# Shaping a minibinder for a creatininase family protein

This site asks a binder to cover greasy side chains while accommodating the charges around them. On the target, a creatininase family protein from Pyrodictiaceae, tryptophan, methionine and isoleucine lie among acidic and basic residues.

Target sequence: MPLQIACLQNCPGLLHPLDSIKRKWLLIPIGSFEDREDAPMALDTLIALEVCCRASTKCHAAILWPLGIGYSPKHRYSIELSPSTLRAAITSIVRSAREKIKVKVLLVDGHIGHKDIVWGVAEVEGASYVNVWELLMQEGYESWTKQVEFEKDFTTCLRDGNCDKIDPILDKLANNICNYIRRL

Starting design, a helical minibinder of 94 residues: MSKKKIKKLEKKKKKAEKKFDKELEKHENSYKVYSASERAMFVLSSAKNKEQLEKYYEINKEEIKKHVKNKKLKKLLLKFLKADYEYQKALLES

The predicted pose of the binder on its target:
Amino acid sequence: MPLQIACLQNCPGLLHPLDSIKRKWLLIPIGSFEDREDAPMALDTLIALEVCCRASTKCHAAILWPLGIGYSPKHRYSIELSPSTLRAAITSIVRSAREKIKVKVLLVDGHIGHKDIVWGVAEVEGASYVNVWELLMQEGYESWTKQVEFEKDFTTCLRDGNCDKIDPILDKLANNICNYIRRL
Amino acid sequence: MSKKKIKKLEKKKKKAEKKFDKELEKHENSYKVYSASERAMFVLSSAKNKEQLEKYYEINKEEIKKHVKNKKLKKLLLKFLKADYEYQKALLES
């Protein structure tokens, strides 16, 4: 059960580019590459990707390969983009998706540190935005210790294949995304 | 609430943040305290109304008191949290 490939196998827009043309929504996972205590540096990216994969199965959406480098100004150990470079990259990605592939875009942001940048691009470019951590707050993750607990539970699932604690909440997040895009 | 008061509160928040960040830089294994600060402030900024802001402030204040062990970092982080709370409260009232 430690294989992320099961997630990728259920992400037809990621594995089958022609399916993206037939789907009305493209989910774009966005994360970061920054230090963690005992978890992957790409954790935010992996969370956003997993939520997108579950949502794509539930509501027939395509997925772009994640943008796994974000803006991490206070992390001592990170690989990051400047705010202006991140803004320009997301702008170009959104425009290409809308103009060349002809899809509606939902930016799925797994990183709290650059919400203003990513949300700002969505507003200007006419894309939609959700932040995984704001969705988690709706599910009772309203304290920093509960959010850290979610990260630990996700990492346990990735590392050991013990997903009992994380599966129900990941499904709730995916349902929230699907309900959001159905209303649009 | 006047734009002048909001700017004053934002300046106090940024000053409290700088004091906390400066002390944090002295600590090699600071991830837990940094994560607490980043997440707590994100939670406060996500509040939609005064009732939610009060709830978020009280929850995260108690979590910091309970789980941040270094006394100087705890004191500075609680001051930063309070400054951010006052700023967010003013934004919601404007």

All structures and binding changes here are computed predictions, unconfirmed by measurement. Each variant is compared with the parent, the best design so far.

## A36M

Would A36M, in binder helix 2, be a gain or a loss for binding?

Prediction: a gain. Both side chains touch target W144, but the longer, flexible methionine can probably cover more of its ring. Binder H67 also gains a hydrogen bond to target T145, while binder N60 loses its bonds to the target backbone. This variant becomes the parent.

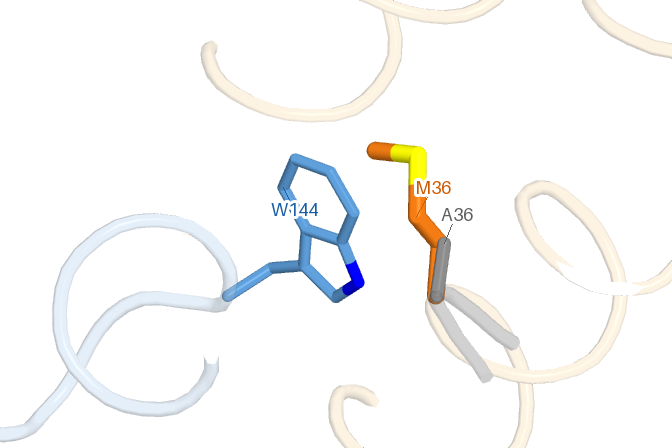
A36M beside target W144, with the old side chain gray, the new one orange and target residues blue. Only one of the repeated predictions is pictured each time, with dashes for its possible hydrogen bonds; the description keeps to bonds found in a majority of the models.

## F42W and V43T

Do F42W and V43T, in helix 2, improve complementarity with the target?

Prediction: no, binding is about the same. Binder F42 lies against target I112, K115, N131 and E134, of which tryptophan retains only I112. Threonine keeps valine's contact with target M137 and adds a hydrogen bond to Q147. These changes may offset each other. The parent stays.

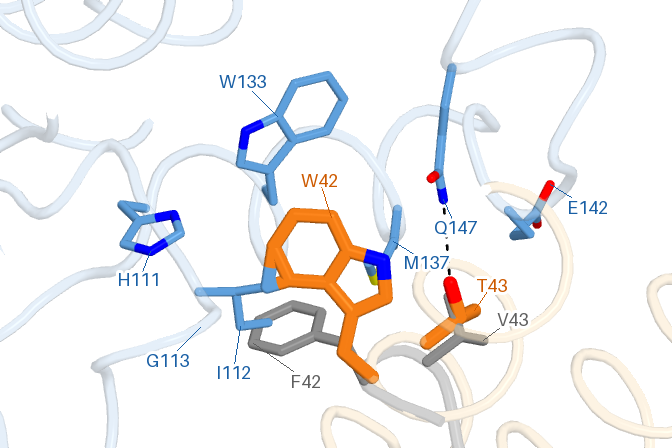
F42W and V43T with target residues including I112, W133, M137 and Q147.

## K32M and V43A

Do K32M and V43A, in helix 2, leave binding intact?

Prediction: yes, and they improve it. Methionine takes over lysine's contact with target W144, plausibly offering the ring a more hydrophobic partner. Alanine only grazes target M137, which valine rested against. Neither substitution can be credited alone, and both are carried forward.

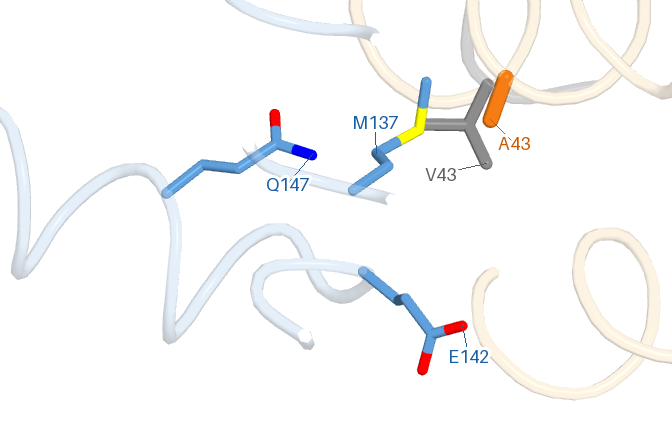
V43A near target M137, E142 and Q147.

## E63I

Does binding get worse or better with E63I, in helix 3?

Prediction: worse. The glutamate hydrogen-bonds to target T145, including its backbone. Isoleucine touches target S143 and W144 but cannot make those bonds, and binder H67 also loses its bond to T145. This edge of the site seems to need polar partners. The parent stays.

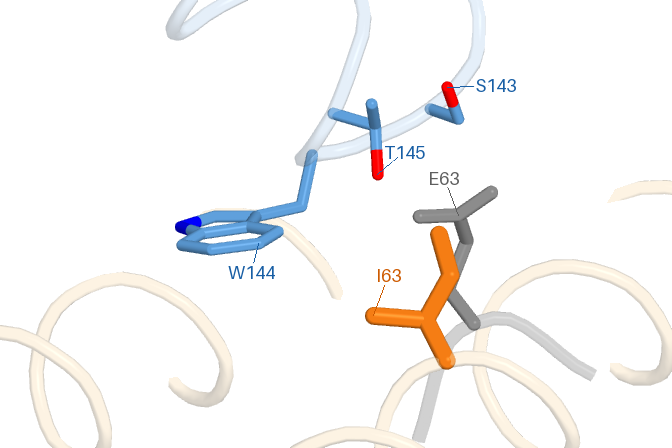
E63I beside target S143, W144 and T145.

## Y34M and S35D

Do Y34M and S35D, in helix 2, improve binding, or are they a liability?

Prediction: they improve binding. Methionine sits against target K74 and H75 as tyrosine did, and aspartate preserves serine's hydrogen bond to target W144. Binder E38 gains contact with K74. A carboxylate may be a better acceptor for the tryptophan NH, but the pair's effects cannot be separated. Both join the parent.

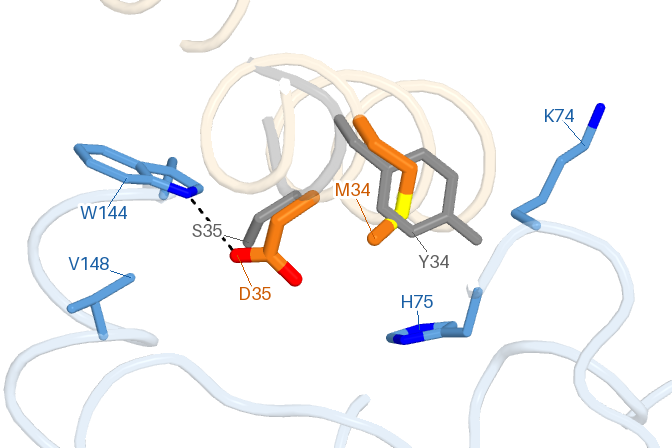
Y34M and S35D with target K74, H75, W144 and V148.

## E38D and F42W

Do E38D and F42W, in helix 2, improve binding?

Prediction: no, they make it worse. The shorter aspartate forms a salt bridge with target K74 but gives up glutamate's contact with I112, and binder D21 loses its own bridge to K74. Tryptophan keeps most of phenylalanine's contacts, apart from target K115. F42W was tolerated alongside V43T, so it cannot simply be blamed. The parent stays.

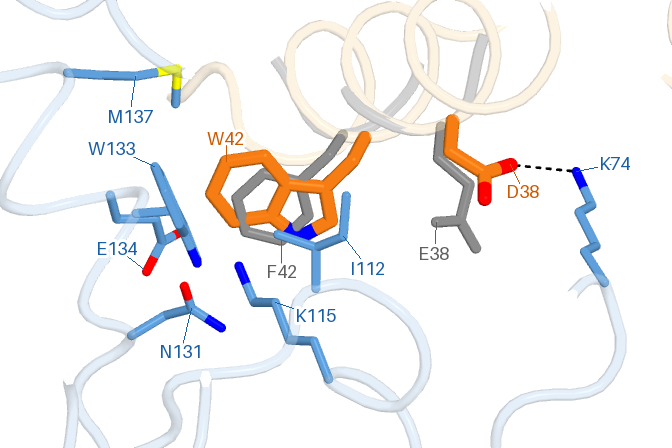
F42W and E38D with target residues including K74, I112, K115 and W133.

## K48Q

Would K48Q, in the loop after helix 2, be a gain or a loss?

Prediction: neither. Lysine only brushes target Q138, and glutamine has no lasting contact, so there is probably little at stake. The parent stays.

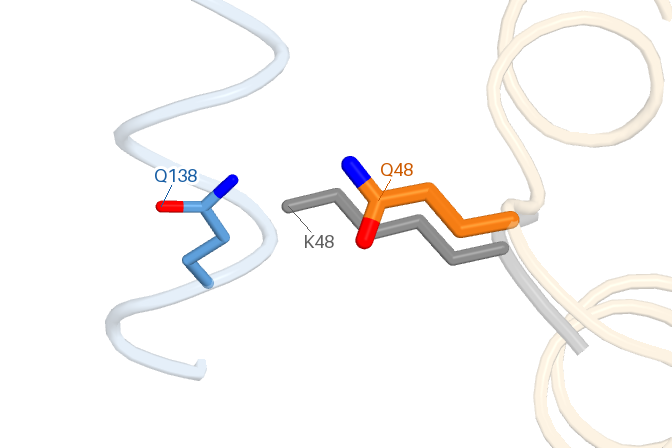
K48Q near target Q138.

## M36L and A43V

Do M36L and A43V, in helix 2, improve complementarity?

Prediction: no, binding is essentially unchanged. Leucine, like methionine, rests on target W144. Valine regains contact with target M137 as binder F42 loses it. Leucine seems an acceptable substitute, though the two effects could cancel. The parent stays.

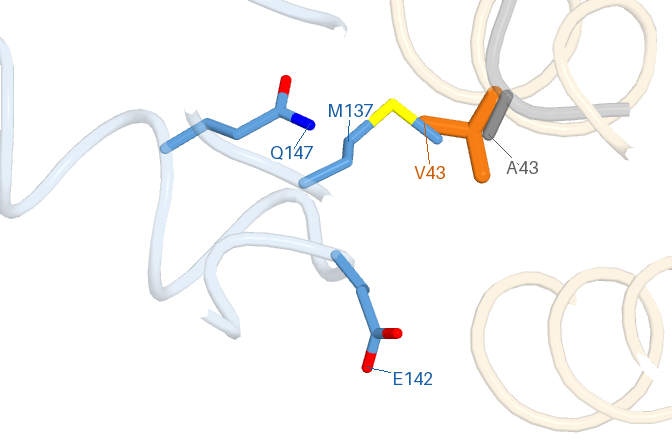
A43V near target M137, E142 and Q147.

## S46N

Does S46N, in helix 2, leave binding intact?

Prediction: yes, essentially untouched. Serine hydrogen-bonds to target E134, whereas asparagine bonds to K115 while still touching E134. This looks like an even polar exchange. The parent stays.

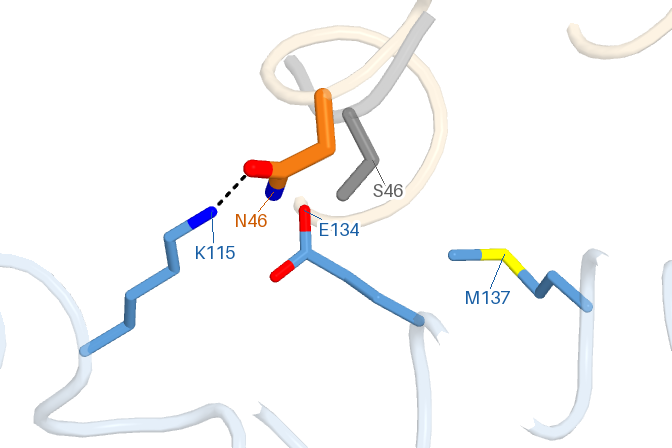
S46N with target K115, E134 and M137.

## F42P and E63N

Does binding get worse or better with F42P in helix 2 and E63N in helix 3?

Prediction: far worse. The variant cannot be placed reliably on the target, so its contacts are unknown. Proline removes the ring spanning target I112, W133 and M137 and may disrupt the helix. Asparagine may be too short to reach target T145 as glutamate does. Either could contribute. The parent stays.

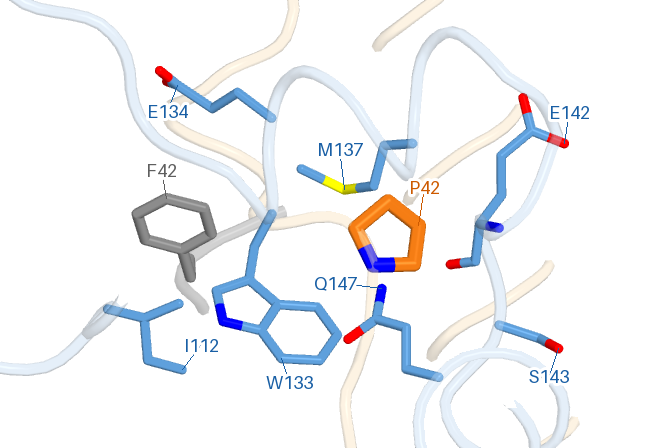
F42P laid onto the parent's pose, near target residues including I112, W133 and M137.

## D21S and R39L

Do D21S in helix 1 and R39L in helix 2 improve binding, or are they a liability?

Prediction: they are a severe liability. Serine abandons aspartate's salt bridge to target K74. Leucine touches target S143, W144 and Q147 but loses arginine's hydrogen bond to Q147 and salt bridge to E151. Binder D35 also loses its bond to W144. The added packing apparently cannot repay these combined polar losses. The parent stays.

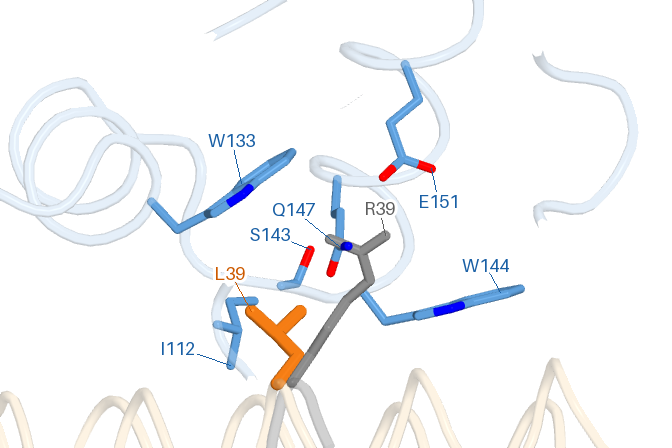
R39L with target residues including W144, Q147 and E151.

## S37A

Does S37A, in helix 2, improve binding?

Prediction: no, it is roughly neutral. Neither side chain makes a lasting target contact, which probably explains why the hydroxyl is dispensable. The parent stays.

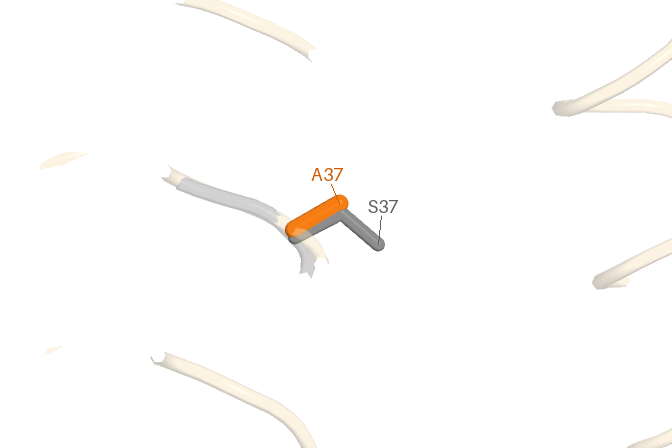
S37A, with no target residue close enough to be drawn.

## K55E

Would K55E, in helix 3, be a gain or a loss?

Prediction: neither. A salt bridge with target E142 gives way to two neighboring negative charges. The contacts suggest a penalty and do not explain its absence. The parent stays.

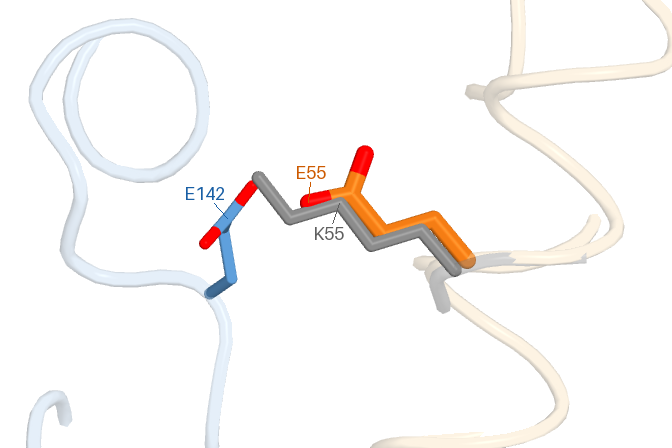
K55E beside target E142.

## R39Y and I59F

Do R39Y in helix 2 and I59F in helix 3 improve complementarity?

Prediction: no, binding worsens greatly. Tyrosine lies against target W133, M137 and W144 and hydrogen-bonds to the Y141 backbone, but arginine's polar links to Q147 and E151 disappear. Phenylalanine keeps isoleucine's contact with target E142 and loses S143. Both variants lacking R39 fare much worse, suggesting that it matters, though each carries another substitution. The parent stays.

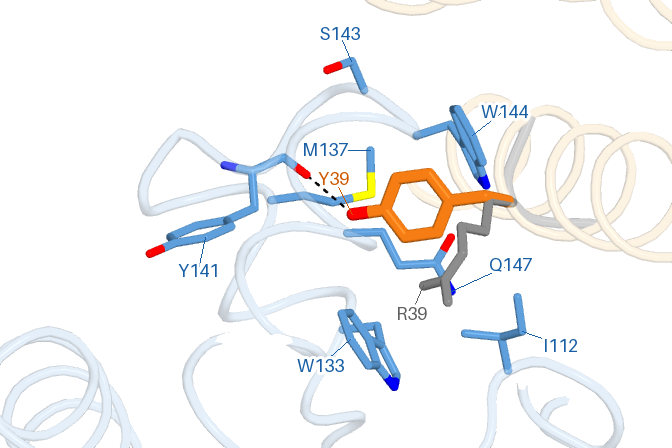
R39Y with target residues including W133, M137, Y141, W144 and Q147.

## S46T and E63K

Do S46T in helix 2 and E63K in helix 3 leave binding intact?

Prediction: no, they impair it. Threonine touches target E134 without serine's hydrogen bond. Lysine still bonds to target T145 but loses glutamate's packing against S143 and W144. As with E63I, binder H67 loses its bond to T145, so E63 may support the surrounding arrangement, although S46T could share the blame. The parent stays.

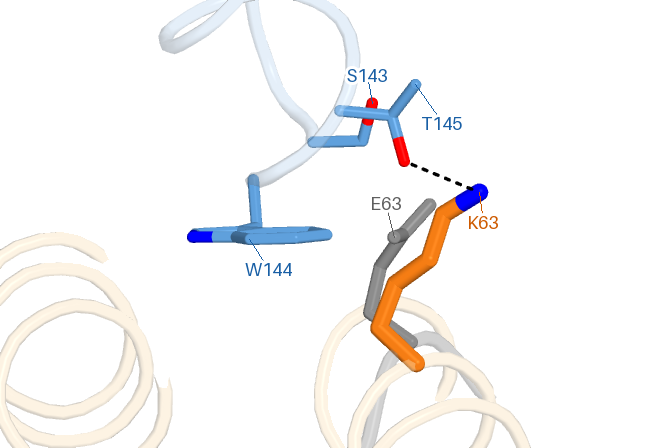
E63K beside target S143, W144 and T145.

## What this target wants from a binder

The best design carries K32M, Y34M, S35D, A36M and V43A. It has a confidently modelled interface and is predicted to bind far better than the start.

Final design: MSKKKIKKLEKKKKKAEKKFDKELEKHENSYMVMDMSERAMFALSSAKNKEQLEKYYEINKEEIKKHVKNKKLKKLLLKFLKADYEYQKALLES

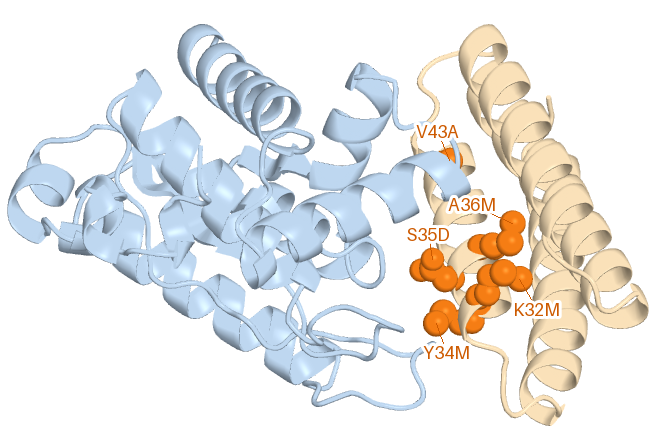
The final complex, with the target pale blue, the binder pale orange and side chains that differ from the start as orange spheres.

The predictions favor surrounding target W144 with hydrophobic side chains at binder positions 32 and 36 and a hydrogen-bond acceptor at 35. Methionine at 36 is the only substitution to give a predicted gain alone. Nearby, the favored design has methionine at 34 against target K74 and H75, and phenylalanine at 42 across I112, W133 and M137.

They also favor keeping the polar anchors: binder R39 with target Q147 and E151, and binder E63 and H67 with target T145. Binder E17, D21 and E38 meet target K74, while the backbone of binder H27 and E28 holds target R76, though none of these is tested alone. Binder positions 37, 48 and 55 tolerate the changes tried, 43 accepts alanine or valine, and 46 accepts serine or asparagine.

The predictions argue against isoleucine at 63 and, on the evidence of paired substitutions, against other replacements of E63, shorter side chains at 21 or 38, proline at 42, and trading R39 for hydrophobic bulk.